User: What surface does this nanobody cover on its target, an Asp23/Gls24 family envelope stress response protein from a Chloroflexota bacterium?

Target: MTDIRPQDTITIHPSVLLTTAERAATNVKGVSRMGNIPDVVVNLFRGHPQGNGVVLDLDKDKTVRIELYLVMMAGIDMVQTSKLVQQAVTRSIQDLVGMTVRAVNVHIEDVDYVSAEQPG

Starting nanobody: EVQLVESGGGLVQPGGSLRLSCAASGRTSSIAIEGWFRQAPGQEREFVALIRPSNGRTDYSDSAKGRFTISRDNAKNTVYLQMNSLKPEDTGVYFCAALSFGGGLKIYWGQGTQVTVSS

This is the structural model for those sequences.
Amino acid sequence: MTDIRPQDTITIHPSVLLTTAERAATNVKGVSRMGNIPDVVVNLFRGHPQGNGVVLDLDKDKTVRIELYLVMMAGIDMVQTSKLVQQAVTRSIQDLVGMTVRAVNVHIEDVDYVSAEQPG
Amino acid sequence: EVQLVESGGGLVQPGGSLRLSCAASGRTSSIAIEGWFRQAPGQEREFVALIRPSNGRTDYSDSAKGRFTISRDNAKNTVYLQMNSLKPEDTGVYFCAALSFGGGLKIYWGQGTQVTVSS
């Protein structure tokens, strides 16, 4: 914790949350890359932070819902990988900014079949 | 499950007005956002307007702003789109959409109602 004088402020831009979620998700073994956010979702979430396969629905009480659009590697357990993504993203957002994560919803948009070896 | 039924489309002259309705039934309490989209022949479906049932907040596409008004009757679970100063470019099938968080993010669509703006 840094010392904060009365006139000092800390502002966290929503893009930090988007990047944090993206990194946490793609660091999970079995996730190939972020997927595209469907256009209808983009439009219904106008005014909400979104990009690179992540949509944040921020509530007034410092809680957040996170929608993730992912492309998975072939030959992995997609349900288990999705659960690991949910855990990783939840931990990263809560640890970084102290927000309560109400949900992390995973949408598998595609599968990459031409993959390098998957150690593990 | 949410079912959406649109009505109110028709043929109207340029400069005229129409009011579209979208009646929702089923698990309507799980609806977080409702909206209108439209699709002209040979075009992709495009956003028109949205409303949040919980607080009445609205938003509009640039083409709809100033001419269209979305509103909601919470008692009837019905969303309206008042369309004024209609132009031939507004011609298309208008679809009601509802975004629900019940069991994850789901989007429900109506069958659509035709709006034709022509002399």

Advisor: It covers a hydrophobic helical patch formed by target V40, L44 and F45, the following loop with R46 and H48, and strand residues R65 and E67. All structures and outcomes here come from computation, with no experimental measurement.

User: What happens with L99P, L105Y and K106H in CDR3?

Advisor: Predicted affinity decreases sharply. Binder L99 originally rests against target L44 and F45, and L105 against F45 and E67, while K106 has no steady partner. The candidate cannot be placed reliably, so its contacts are unknown. Proline may distort the loop, but no swap is isolated.

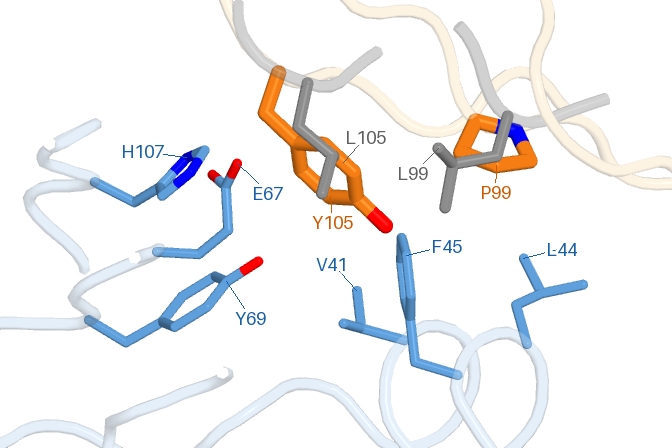
L105Y and L99P are shown near target L44, F45 and E67, with old side chains gray, new ones orange and target residues blue. The close-ups each come from a single predicted structure, whose polar contacts are dashed; the discussion ignores those that don't recur across predictions.

User: And R52I in CDR2 with I107T in CDR3?

Advisor: This comes out far behind the starting design in the prediction, with no dependable pose. Isoleucine cannot replace the arginine's hydrogen bond to target H48, and threonine offers less hydrophobic surface to target V40 and L44.

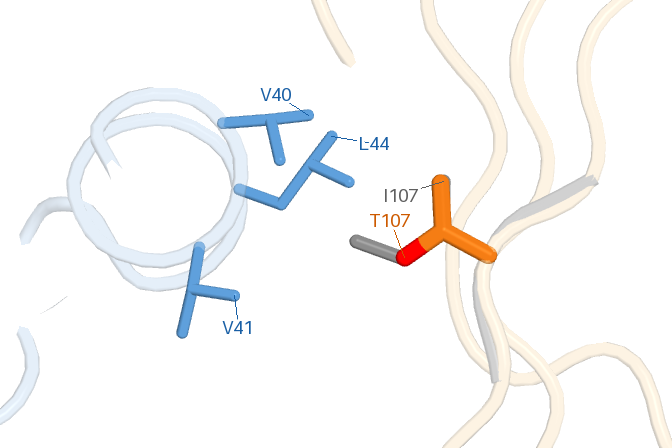
I107T is laid onto the earlier pose beside target V40, V41 and L44.

User: What about L50K and D59E in CDR2?

Advisor: The pair is predicted to be harmful. Binder L50 lies against target L44 and R46, and binder D59 forms a salt bridge with that arginine. Lysine adds charge and glutamate lengthens the acid, but the new arrangement is too uncertain to show which matters.

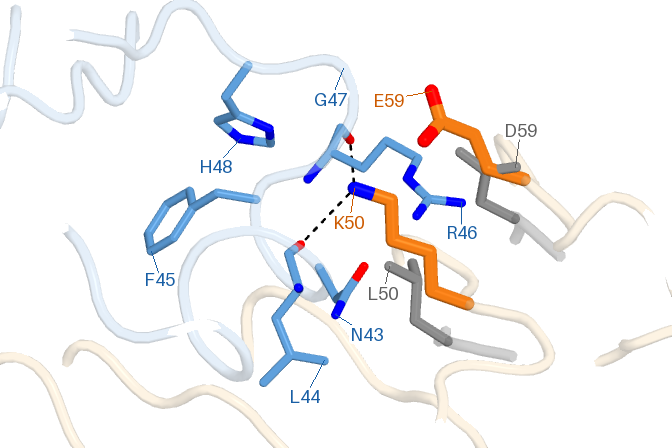
L50K and D59E appear with target L44 and R46.

User: How do D59V, L99S and I107L fare?

Advisor: The candidate is expected to be a much weaker binder, and its placement is unresolved. Valine removes the charge facing target R46, serine shrinks the cover over L44 and F45, and leucine changes the shape against V40. Any of these could contribute.

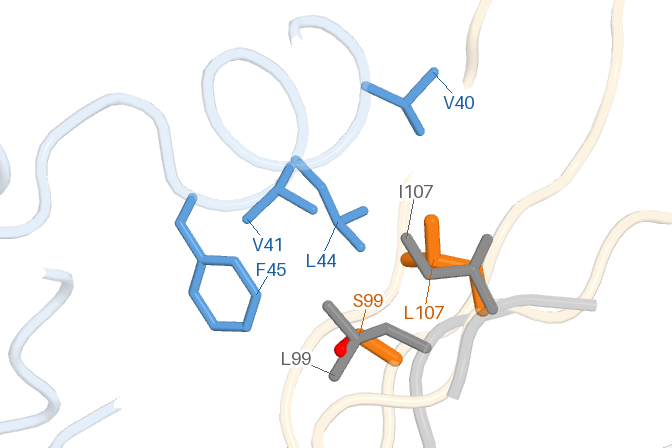
I107L and L99S appear with target V40, L44 and F45.

User: What about I33T in CDR1, with F101Y and L105Y in CDR3?

Advisor: Predicted affinity increases, and this candidate becomes the incumbent, the design that further swaps build on. Binder Y101 keeps the contact with target R65 and gains a hydrogen bond to D57, plausibly through its added hydroxyl. Binder Y105 lies against target R65 and E67, and neither tyrosine retains the earlier packing with F45. The smaller T33 only grazes target L44, while binder R52 gains a hydrogen bond to the target R46 backbone. The credit cannot be divided among the swaps.

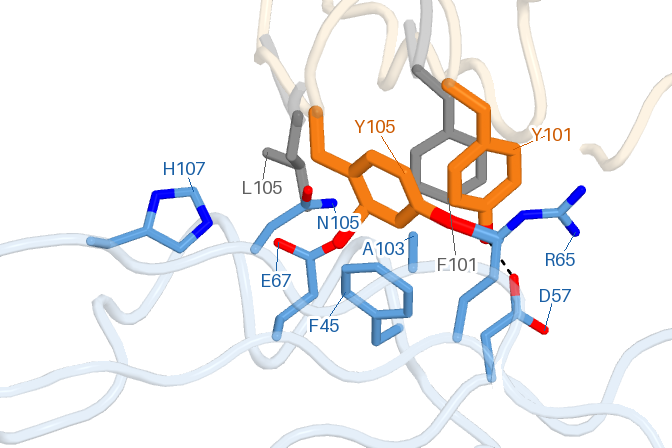
L105Y and F101Y are shown with target F45, D57, R65 and E67.

User: From there, what do R52Y, L99E and Y105V do?

Advisor: They fall far behind the incumbent in the prediction, leaving no trustworthy pose. Glutamate would put a charge against hydrophobic target L44 and F45. The other swaps remove the arginine bonded to the target loop and the ring against R65 and E67.

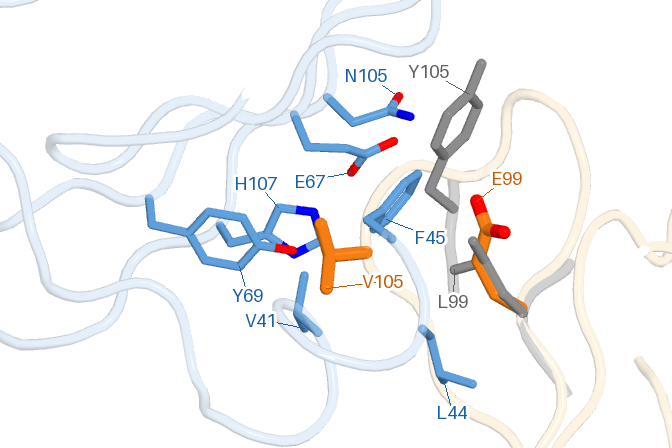
Y105V and L99E are laid onto the earlier pose near target L44, F45 and E67.

User: And E34T in CDR1, with R52M and Y101W?

Advisor: A weaker binder is expected, with uncertain contacts. Binder E34 has no steady partner to lose. Methionine lacks arginine's hydrogen-bond donors, and tryptophan lacks the hydroxyl suited to target D57, so lost polar contacts are a plausible cause.

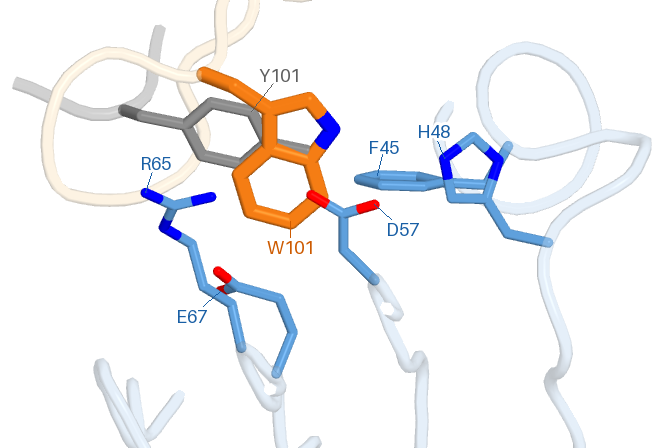
Y101W is shown with target F45, D57 and R65.

User: How about R52L with G103P in CDR3?

Advisor: Predicted affinity drops steeply, and no clear pose emerges. Leucine cannot reproduce the hydrogen bonds to target H48 and the R46 backbone. Binder G103 makes no lasting contact, but proline could restrict its loop.

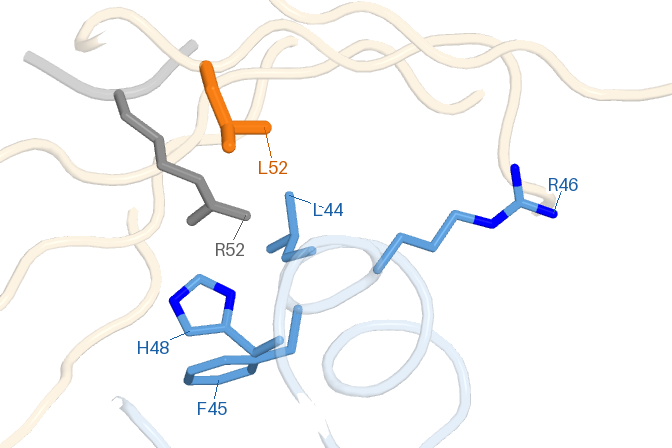
R52L appears beside target R46 and H48.

User: What about G35Y in CDR1, R52K and Y101K?

Advisor: Together they are predicted to be very harmful, and the geometry is unresolved. Lysine keeps the charge at binder position 52 but has fewer hydrogen-bonding options. At 101 it replaces a ring against target R65 with a like charge. Tyrosine adds bulk where glycine has no steady contact.

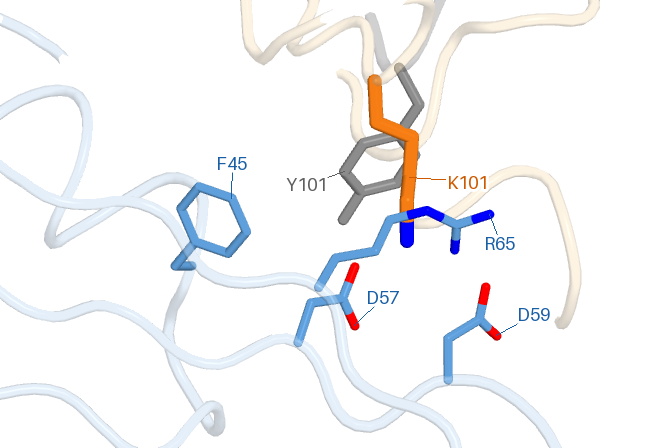
Y101K is laid onto the earlier pose near target D57 and R65.

User: And T33I with D59P?

Advisor: This comes out far behind in the prediction, without a reliable placement. Isoleucine restores the starting residue beside target L44. Proline seems the likelier problem, since it removes the salt bridge to target R46 and constrains the backbone.

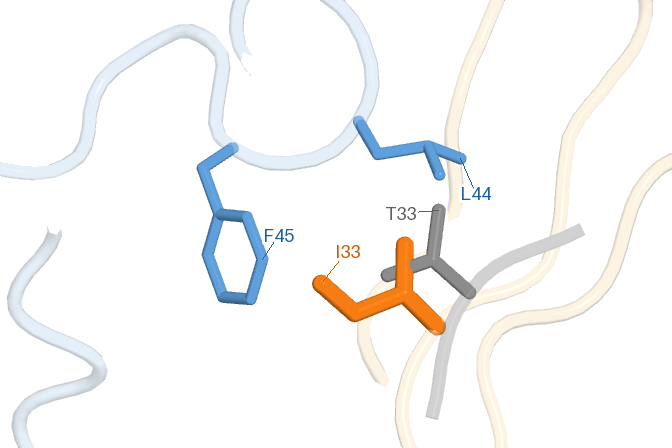
T33I is shown beside target L44 and F45.

User: What do L50Q, D59H and the CDR3 swap A97F do?

Advisor: A much weaker binder is expected, and its contacts cannot be assigned. Target R46 loses both a hydrophobic neighbor and an acidic partner. Phenylalanine might also crowd target L44, which binder A97 only brushes.

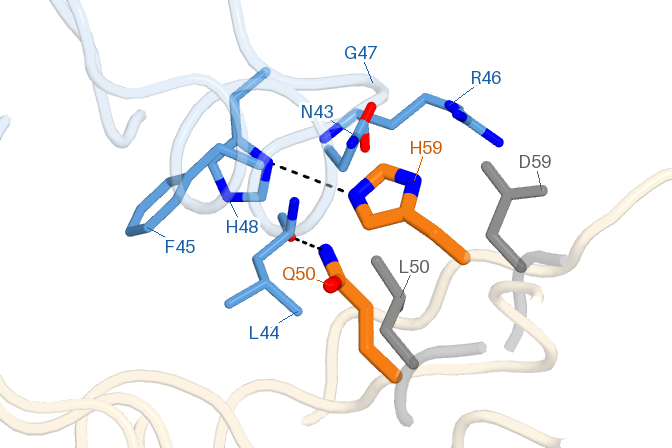
L50Q and D59H appear with target N43, L44 and R46.

User: How does R52Y fare with L99R?

Advisor: Predicted affinity decreases greatly, with no settled pose. Like glutamate earlier, arginine would bring charge to target L44 and F45. Both candidates also carry R52Y, however, so disrupted bonding to the target loop could explain either result.

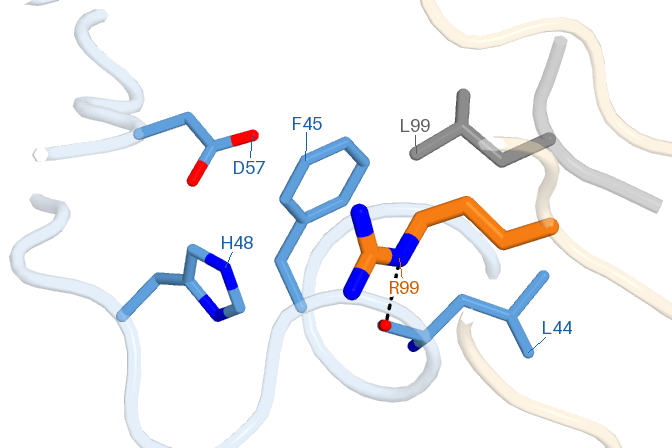
L99R is shown with target L44, F45, H48 and D57.

User: And G35H with R57K in CDR2?

Advisor: These are predicted to be strongly harmful. The contacts do not explain it: binder G35 has no steady partner, R57 only skims target G47, and the candidate's placement is uncertain. Position 35 may lack room for a ring.

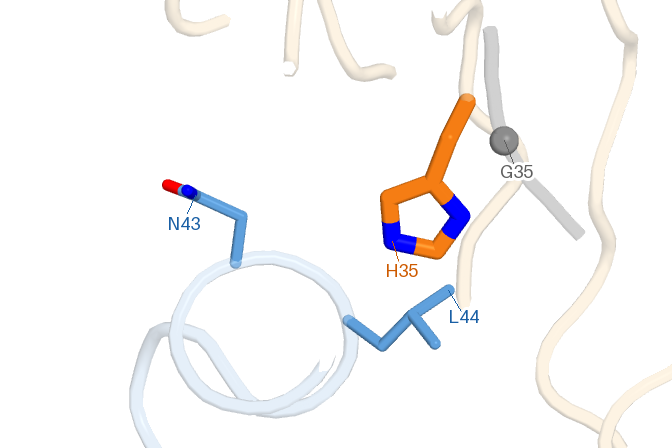
G35H appears near target N43 and L44.

User: What about L50R with I107V?

Advisor: This candidate comes out far ahead in the prediction and becomes the incumbent. Where binder L50 rests against target R46, R50 lies along both L44 and R46 and hydrogen-bonds to the R46 backbone. Arginine's long stem and polar tip may suit that double role. Binder V107 touches target V40 as well as L44, the isoleucine's partner.

Elsewhere, binder T33 gains a hydrogen bond to the target L44 backbone and contact with F45. Binder R52 trades its backbone bond for a salt bridge with target D57, and binder E44 no longer sits near the like-charged target D39. This suggests a resettling of the interface, attributable to neither swap alone.

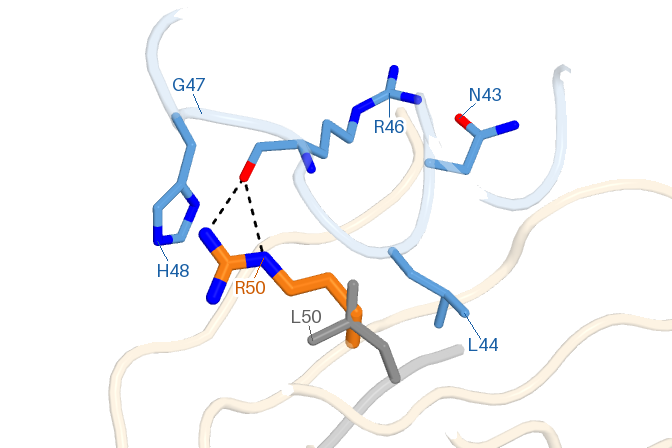
L50R is shown with target L44, R46 and H48.

User: On that design, what do Y101V and Y105N do?

Advisor: Predicted affinity falls sharply, and the pose becomes unreliable. In the incumbent, Y101 bonds to target D57 and leans on R65, while Y105 now meets target V41, E67 and H107 and hydrogen-bonds to Y69. Shorter side chains probably cannot span these partners.

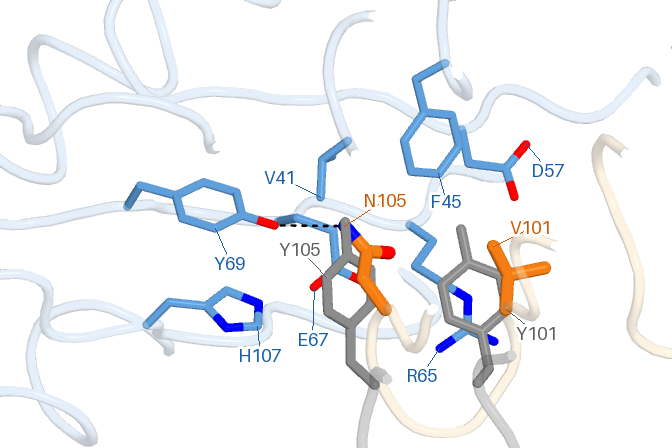
Y105N and Y101V appear with target D57, R65, E67 and Y69.

User: And E34I, with P53W and G56D in CDR2?

Advisor: The candidate comes out behind in the prediction. Binder position 34 still just grazes target L44, and 53 and 56 make no steady contact before or after. However, binder T33 loses its contact with target F45, and binder N55 its hydrogen bond to target D59, suggesting an indirect effect through loop shape.

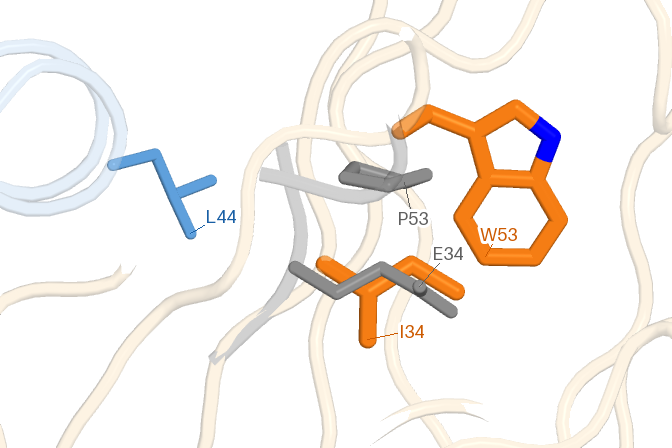
E34I and P53W are shown with target L44.

User: Which design is best overall?

Advisor: The incumbent, carrying I33T, L50R, F101Y, L105Y and I107V, is expected to be a much stronger binder than the start, though its modelled interface is only moderately confident.

Final nanobody: EVQLVESGGGLVQPGGSLRLSCAASGRTSSIATEGWFRQAPGQEREFVARIRPSNGRTDYSDSAKGRFTISRDNAKNTVYLQMNSLKPEDTGVYFCAALSYGGGYKVYWGQGTQVTVSS

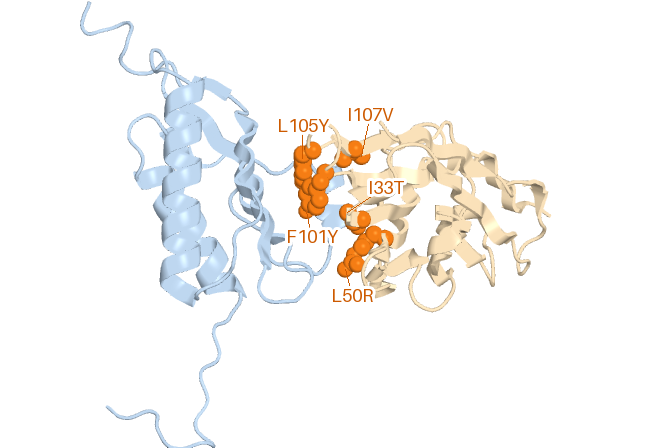
The whole complex shows the target in pale blue and the binder in pale orange, with side chains changed from the start as orange spheres.

User: What does this target want from a binder?

Advisor: The predictions favor hydrophobic cover over the target helix, supplied by binder L99 and V107 with framework F37, F47 and W109. Around it they favor hydrogen bonding: binder T33 and R50 reach the target backbone, R52 engages target H48, D57 and D59, and binder S54 and N55 also bond to target D59. Tyrosines at binder 101 and 105 offer both rings and hydroxyls to the target strands.

They disfavor candidates that replace binder R52 or D59, put proline or polar residues at 99, add rings at 35, or shorten both tyrosines. At position 50, only the arginine candidate comes out ahead; those with lysine or glutamine fall behind. Because every candidate combines swaps, these preferences remain inferences.